Client: The target is a RadC-like JAB domain-containing protein, and the site mixes charged side chains with hydrophobic ones and exposed backbone. How does a nanobody cover the greasy parts while satisfying polar groups that would otherwise bond to water?

The target sequence is: MEKQNMLQCAEIQLTYRPVIKAQHRPKIETGRQAYELLLSSWDEGNIELIEQFKPMLLNRSNKVLGIYTVSTGRMAGCFVDVKLVFASALLSCAHHVILAHNHPSGNLRPSELDLSMTRRIKEAGRVLDIQVLDHIIVTPDGYYSFADEGIL

The starting nanobody is: EVQLVESGGGVVQPGGSLRLSCAASGFTLSDYAMHWVRQAPGKGPEWVSSIGRTGWVKLYADSVKGRFTISRDNSKNTLYLQMNSLRPEDTALYYCARTPPGGILFYPGGRTYDYSSQGTLVTVSS

Predicted starting complex, target first:
């Protein structure tokens, strides 16, 4: 099917395509469960190469609605657009978000940028009534959970 | 039997310094995130500072950043708060608190504490 005309300004593409029926959606109760799901869906070719930021979107019962890739860097350090985090959450009707990004180096220690970005996203979530439940730093061999560390 | 016993409070002049201690027993301090919380007369509790379980991250409320330093000594199982350049608005009951073990359901949008000390009074008077 060919498009007849382009829009006069910008093409906007946001898509949610559920693969799993509602009763089979994973439920997240711990940082480890979040990490395991994130790792299983993370591209093995990229996880040690480039930094990606991925919000996990959850309903009020903490069942996963989806995982969205907001940003991709070429090296270490990627820019996160807070608007895209919440656009994905609002369009999927999420009530909760688990933030995630990988450290290609394998270092689990949060950077100052990770801390300030998390604070900014939490504040925006408060205004929108979307709770940030955790921030998970992902490596192939382990994770760091802001919630488990008591610093969220 | 988890216990948190704080000490080091007292009366100090503006610009002065105090060091608060919080001795933990019944658990290993470095296995948990630890916090300092204060409560001024007639006000609700105010989070002051946190140190993460690994010790990699230390957080401070904006009102105390640059003046207060959280630390711990694992060999003494003791948490500290070094308070410098004290101001009259720092007058409060200060207590330490522990984050409960667990997952995401125990930390939805706020800080949750399973144990806290009784508190020590810090008075900054001009």
């Amino acid at each position: 099917m060919e498009k007849q005309n382009m829009l006069q300004c910008a093409e906007i593409q946001l898509t949610y395509r559920p693969v799993i029926k509602a009763q089979h959606r994973p439920k997240i109760e711990t940082g480890r469960q979040a990490y395991e799901l994130l790792l299983s869906s993370w591209d093995e070719g990229n996880i040690e190469l480039i930094e990606q930021f991925k919000p996990m979107l959850l309903n009020r019962s903490n069942k996963v609605l989806g995982i969205y890739t907001v940003s991709t860097g070429r090296m270490a350090g990627c820019f996160v657009d807070v608007k895209l985090v919440f656009a994905s959450a609002l369009l999927s009707c999420a009530h909760h978000v688990i933030l995630a990004h990988n450290h290609p180096s394998g270092n689990l220690r949060p950077s100052e940028l990770d801390l300030s970005m998390t604070r900014r996203i939490k504040e925006a979530g408060r205004v929108l009534d979307i709770q940030v439940l955790d921030h998970i730093i992902v490596t192939p061999d382990g994770y760091y959970s802001f919630a488990d560390e008591g610093i969220l | 039997e988890v216990q948190l016993v704080e000490s080091g409070g007292g009366v100090v002049q503006p610009g002065g310094s105090l060091r608060l201690s919080c001795a933990a027993s019944g658990f290993t301090l470095s296995d948990y995130a630890m916090h300092w919380v204060r409560q001024a007369p007639g006000k609700g509790p105010e989070w002051v500072s946190s140190i993460g379980r690994t010790g990699w991250v230390k957080l401070y409320a904006d009102s105390v950043k640059g003046r207060f330093t959280i630390s711990r000594d694992n060999s003494k199982n003791t948490l500290y708060l070094q308070m410098n350049s004290l101001r009259p608005e720092d007058t409060a009951l200060y207590y330490c608190a522990r984050t409960p073990p667990g997952g995401i359901l125990f930390y939805p949008g706020g800080r949750t504490y399973d144990y806290s000390s009784q508190g020590t009074l810090v008075t900054v008077s001009s």

Consultant: All structures and outcomes here are computed predictions, untested by experiment. Numbering is sequential along each chain, with no antibody scheme. Initially, the binder's Arg53 and Thr54 hydrogen-bond to target Glu149, while its Trp56, Val57 and Leu59 cover a patch including target Leu108, Pro110, Tyr144 and Ile151. Its long CDR3 loop reaches target Glu29.

Client: What happens in the first trial, Ile104Ala + Pro108Glu?

Consultant: Predicted binding is about the same, so the start remains the running best. Position 104 loses a backbone hydrogen bond to target Glu29, and 108 loses a faint contact with target Gln131. Neither interaction seems essential.

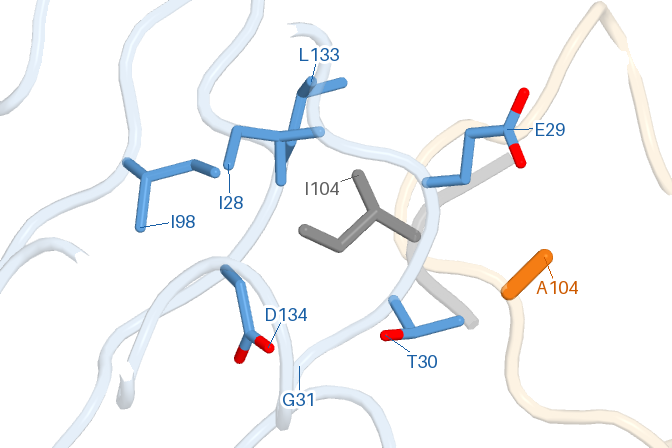
Ile104Ala near target Glu29, Ile98 and Leu133, with the old side chain gray, the new one orange and target residues blue. The close-ups each come from a single predicted structure, whose polar contacts are dashed; the description keeps to bonds found in a majority of the models.

Client: And Thr54Ser + Ile104His?

Consultant: This variant is predicted to bind more tightly and becomes the running best. Ser54 keeps both hydrogen bonds to target Glu149, shedding threonine's methyl group and its packing. His104 only grazes target Glu29, without the former backbone bond. These contacts do not explain the gain.

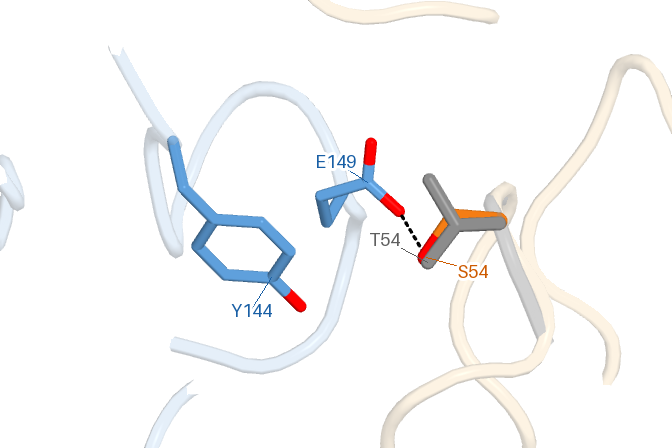
Thr54Ser beside target Tyr144 and Glu149.

Client: What about Trp56Glu + Gly102Lys?

Consultant: Binding is predicted to be far weaker, with no reliable placement of the nanobody. Trp56 lies against target Leu108, Arg109 and Tyr144, whereas Gly102 merely brushes target Ala147 and Asp148. Trading a broad ring for a carboxylate probably costs packing, though the lysine may also interfere.

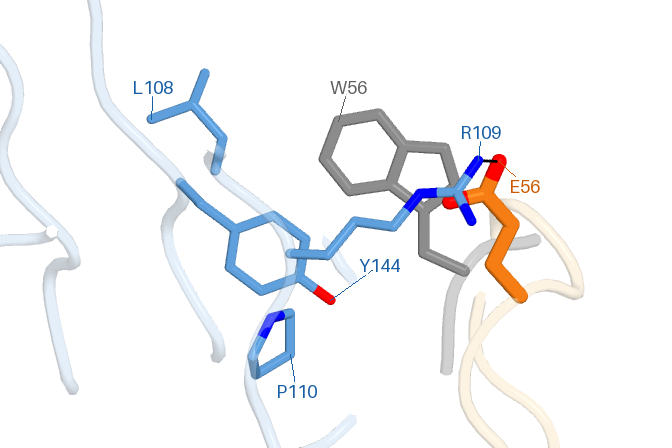
Trp56Glu among target Leu108, Arg109, Pro110 and Tyr144.

Client: How does Ser54Arg + Leu59Tyr fare?

Consultant: It is predicted to bind more weakly. Arg54 replaces serine's side-chain hydrogen bond to target Glu149 with a salt bridge and meets target Tyr144. Tyr59 bonds to the backbone of target Ile151 but loses leucine's contact with target Leu115. The nanobody shifts, suggesting that the larger side chains disturb its fit.

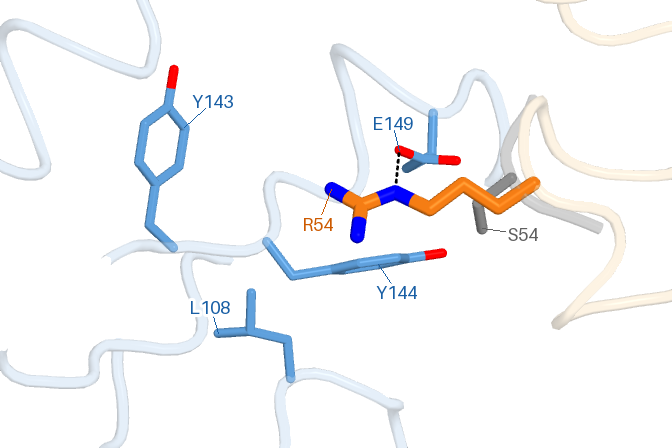
Ser54Arg near target Leu108, Tyr144 and Glu149.

Client: What does Arg53Tyr + Pro108Asn do?

Consultant: The prediction is much weaker binding, without a dependable structure. Arg53 holds target Glu149 through backbone hydrogen bonds, packing and a salt bridge, which neutral tyrosine cannot form. Since Pro108 hardly reaches target Gln131, losing arginine is the likelier cause.

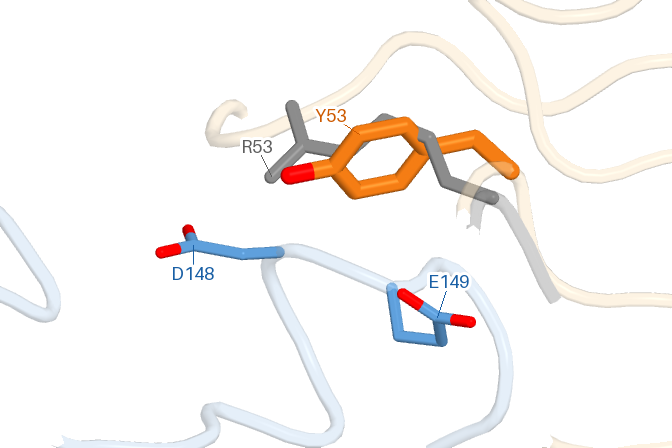
Arg53Tyr beside target Asp148 and Glu149.

Client: And Trp56Glu + Leu105Thr?

Consultant: This pair is predicted to bind far more weakly, and its position is uncertain. Besides removing the Trp56 ring, it puts a smaller, polar residue where Leu105 rests against target Glu29, Thr30 and Asp134. Packing may suffer in both places.

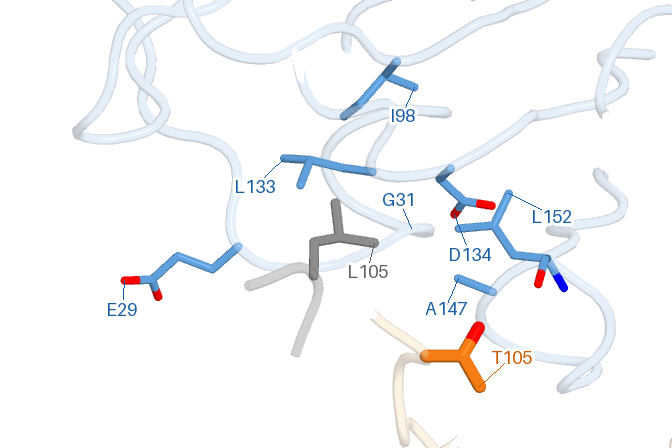
Leu105Thr laid onto the earlier design's pose, near target Glu29, Ile98 and Asp134.

Client: What comes of Gly102Val + Pro108Asn?

Consultant: Predicted binding hardly changes, and the running best stands. Val102 loses glycine's slight contact with target Ala147 and Asp148, while Asn108 skims target Gln131 as proline does. Tolerance of Asn108 here further implicates Arg53Tyr in the earlier loss.

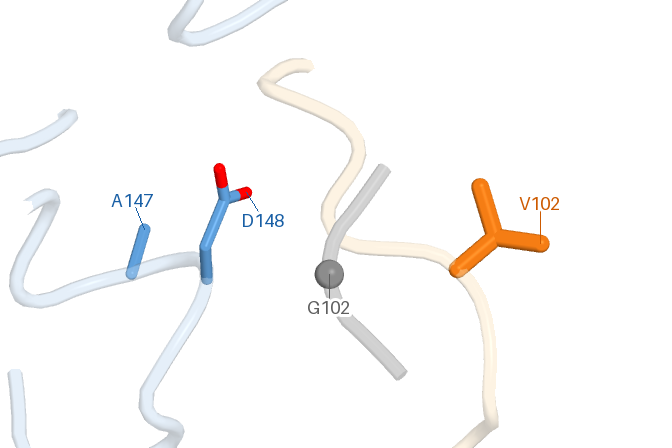
Gly102Val beside target Ala147 and Asp148.

Client: How about Leu105Tyr + Phe106Ala?

Consultant: Tighter binding is predicted, and both substitutions carry forward. Tyr105 loses leucine's backbone bond to target Glu29, but extends its packing to target Ile28, Gly31 and Ile98 and hydrogen-bonds to target Asn62 and Asp134. Ala106 gives up phenylalanine's contacts with target Glu29 and Asn62. Removing that ring may let its neighbor settle deeper, though the effects cannot be separated.

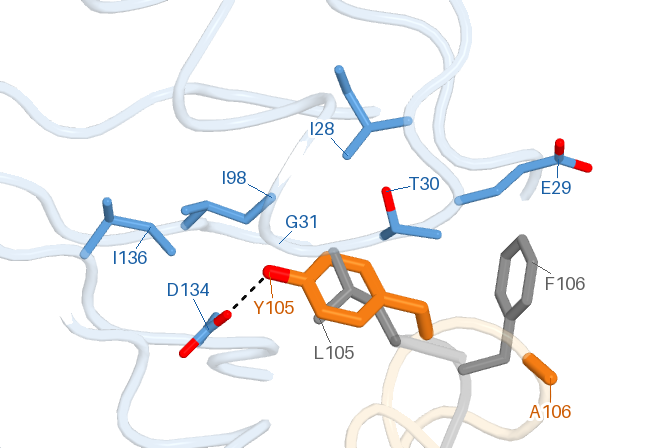
Leu105Tyr + Phe106Ala near target Ile28, Glu29, Ile98 and Asp134.

Client: And Pro108Ser + Gly109Ser?

Consultant: The variant is predicted to bind about as tightly, and neither serine is kept. Pro108, which now lies against target His96, Gln131 and Leu133, gives way to a serine that only grazes Gln131. Position 109 leaves that glutamine, and binder Tyr105 loses target Gly31. These contacts appear dispensable.

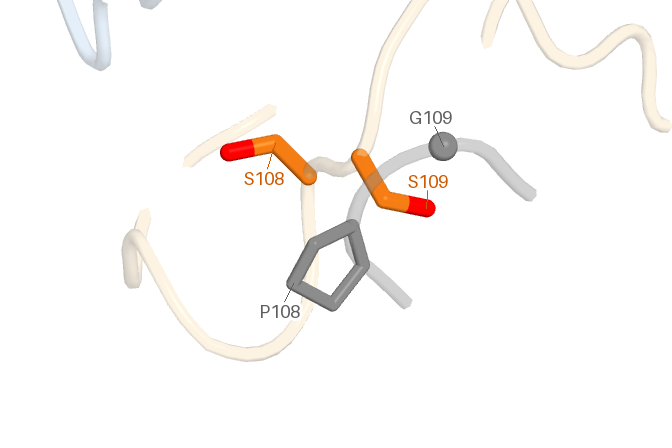
Pro108Ser + Gly109Ser, with the old binder laid onto the new pose.

Client: What happens with Ala33Gly + Tyr105Leu?

Consultant: It is predicted to bind more tightly, making it the running best. Leu105 lacks tyrosine's hydrogen bonds but keeps target Ile28, Glu29, Thr30 and Ile98 and adds Leu133, surroundings that suit an aliphatic side chain. Gly33 loses alanine's packing against target Gly150, yet binder His35 now bonds to that glycine's backbone and binder Thr99 rests against it. Binder Arg53 also gains target Asp148. Removing the methyl group may allow a closer approach, but either substitution could contribute.

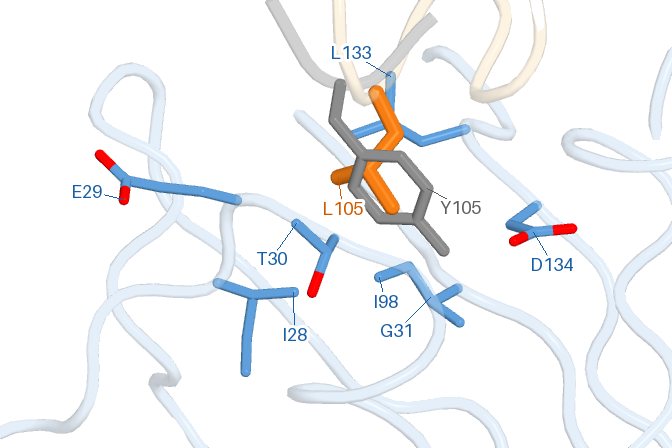
Tyr105Leu among target Ile28, Ile98, Leu133 and Asp134.

Client: What about Trp56Tyr + Val57Thr?

Consultant: Predicted binding weakens. Tyr56 retains target Arg109 but loses Leu108 and Tyr144. Thr57 hydrogen-bonds to target Tyr144 while losing valine's contact with target Pro110, and binder Arg53 loses its salt bridge. The new bond apparently cannot repay these losses.

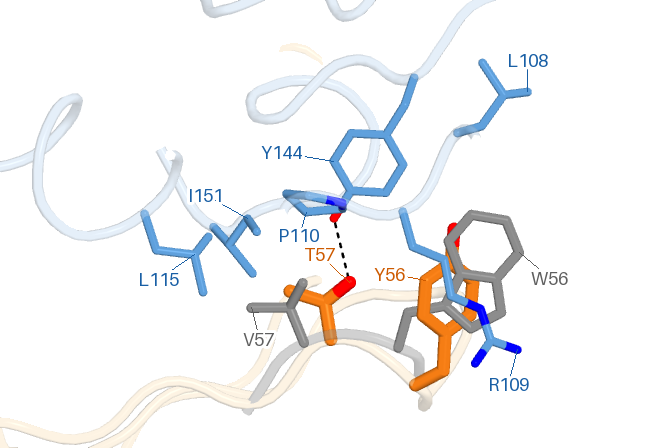
Trp56Tyr + Val57Thr near target Leu108, Arg109, Pro110 and Tyr144.

Client: And Tyr32Asn + Pro101Ile?

Consultant: That nanobody is predicted to bind far more weakly, with no trustworthy placement. Tyr32 only brushes target Glu149, and Pro101 target Ala147 and Asp148, so contacts do not explain it. Either residue may support the shape of its loop.

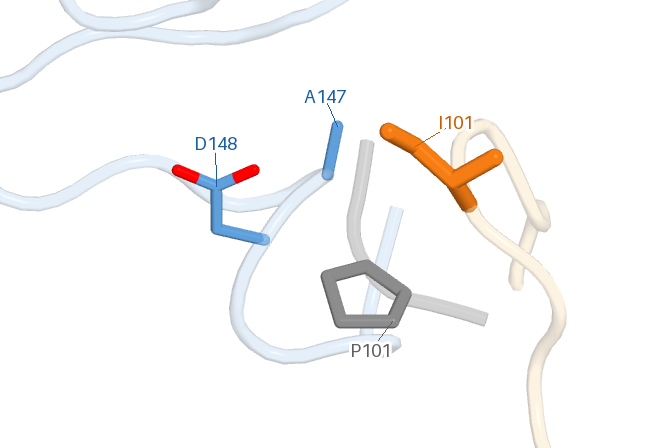
Pro101Ile laid onto the earlier design's pose, beside target Ala147 and Asp148.

Client: How does Val57Thr + His104Ile compare?

Consultant: Weaker binding is predicted. Thr57 again trades target Pro110 for a hydrogen bond to Tyr144, and position 104 moves from target Gln131 to Leu133. Binder Gly102 loses its bond to target Asp148, and binder Leu105 its packing against target Glu29. Both Thr57 variants fall behind, hinting that this patch prefers valine, though neither isolates it.

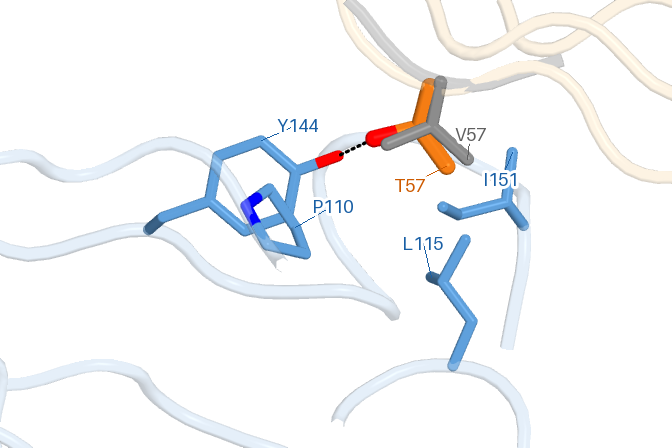
Val57Thr among target Pro110, Leu115, Tyr144 and Ile151.

Client: What does Arg53Glu + Thr99Arg give?

Consultant: Predicted binding is far weaker, and no clear arrangement emerges. Glu53 would put a negative charge beside target Asp148 and Glu149, probably turning attraction into repulsion. Arg99 may also crowd target Gly150, where threonine fits.

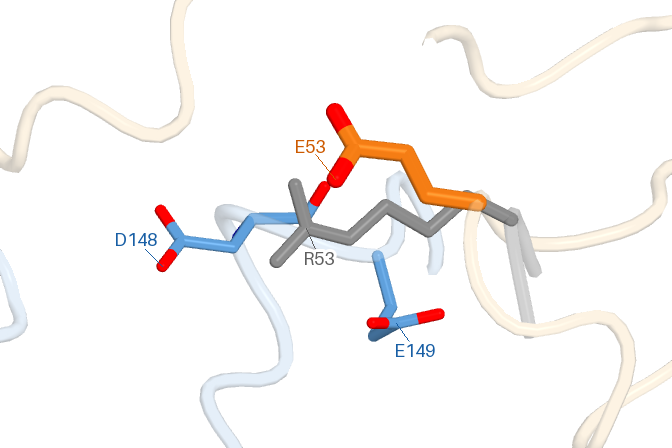
Arg53Glu beside target Asp148 and Glu149.

Client: And Trp56Asp + Leu59Tyr?

Consultant: This one is predicted to bind more weakly. Asp56 replaces tryptophan's packing with a backbone hydrogen bond to target Arg109, and binder Arg53 loses its salt bridge. Tyr59 leaves target Ile151, bonds to the backbone of target Leu115 and Ser116, and meets target Arg119. Those additions, with a new salt bridge from binder Lys65 to target Glu112, may cushion the loss.

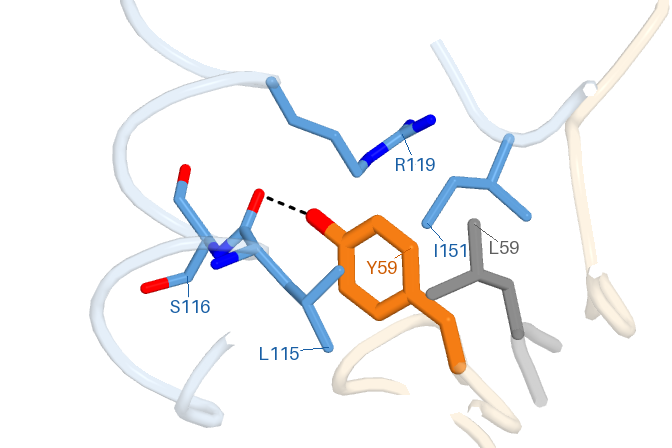
Leu59Tyr near target Leu115, Ser116, Arg119 and Ile151.

Client: What about Trp56Asp + Val57Tyr?

Consultant: Much weaker binding is expected. Asp56 forms a salt bridge with target Arg109, and Tyr57 keeps valine's partners while bonding to the backbone of target Pro110. However, the tryptophan packing disappears, as do binder His35's bond to target Gly150 and binder Arg53's salt bridge. Local polar gains seem to come at the expense of the wider interface.

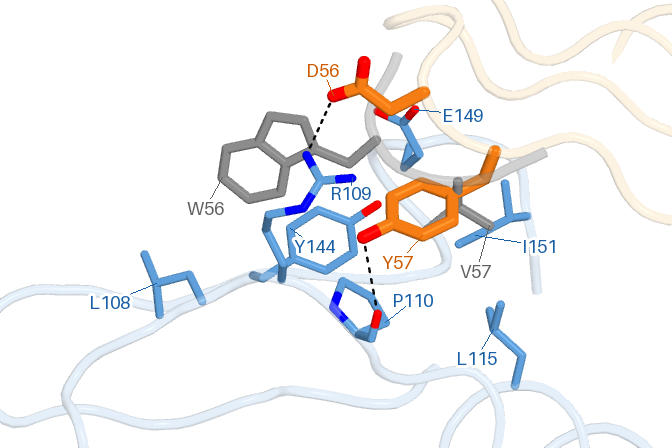
Trp56Asp + Val57Tyr near target Arg109, Pro110, Leu115 and Tyr144.

Client: How does Arg53Tyr + Val57Leu fare?

Consultant: It is predicted to bind far more weakly, without a credible bound position. Tyrosine again removes the charge that pairs with target Glu149. Leu57 stays hydrophobic but might crowd target Pro110, Leu115 and Ile151; its own effect is unresolved.

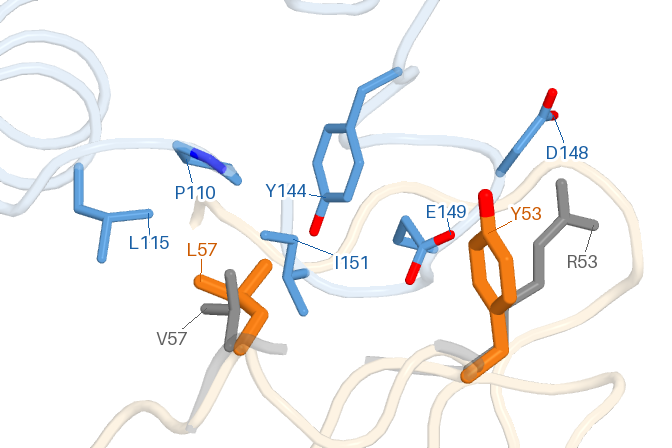
Arg53Tyr + Val57Leu laid onto the earlier design's pose, near target Pro110, Glu149 and Ile151.

Client: Which design comes out best overall?

Consultant: The one carrying Ala33Gly + Thr54Ser + Ile104His + Phe106Ala, with leucine restored at 105. It is predicted to bind far more tightly than the start, with a confidently modelled interface.

Its sequence is: EVQLVESGGGVVQPGGSLRLSCAASGFTLSDYGMHWVRQAPGKGPEWVSSIGRSGWVKLYADSVKGRFTISRDNSKNTLYLQMNSLRPEDTALYYCARTPPGGHLAYPGGRTYDYSSQGTLVTVSS

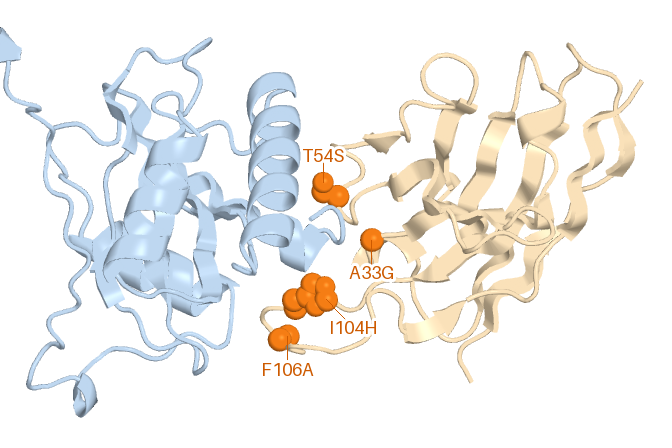
The final complex, with the target pale blue, the binder pale orange and side chains that differ from the start as orange spheres.

Client: So what does this target want from a binder?

Consultant: The predictions favor a positive Arg53 and a small hydroxyl-bearing Ser54 around target Glu149. They favor broad, aromatic Trp56 over target Leu108, Arg109 and Tyr144, with aliphatic Val57 and Leu59 against target Leu115 and Ile151. Binder Leu105 covers a second patch at target Ile28, Ile98 and Leu133. Small residues at binder positions 33 and 106 may make room for these fits, while 108 and 109 tolerate the changes tried.

Because the substitutions come in pairs, individual roles remain inferences. Still, the predictions argue against removing the charge at binder position 53, shrinking Trp56 or making it acidic, replacing Tyr32 and Pro101 together, and trading aliphatic side chains at 57 or 59 for extra hydrogen bonds.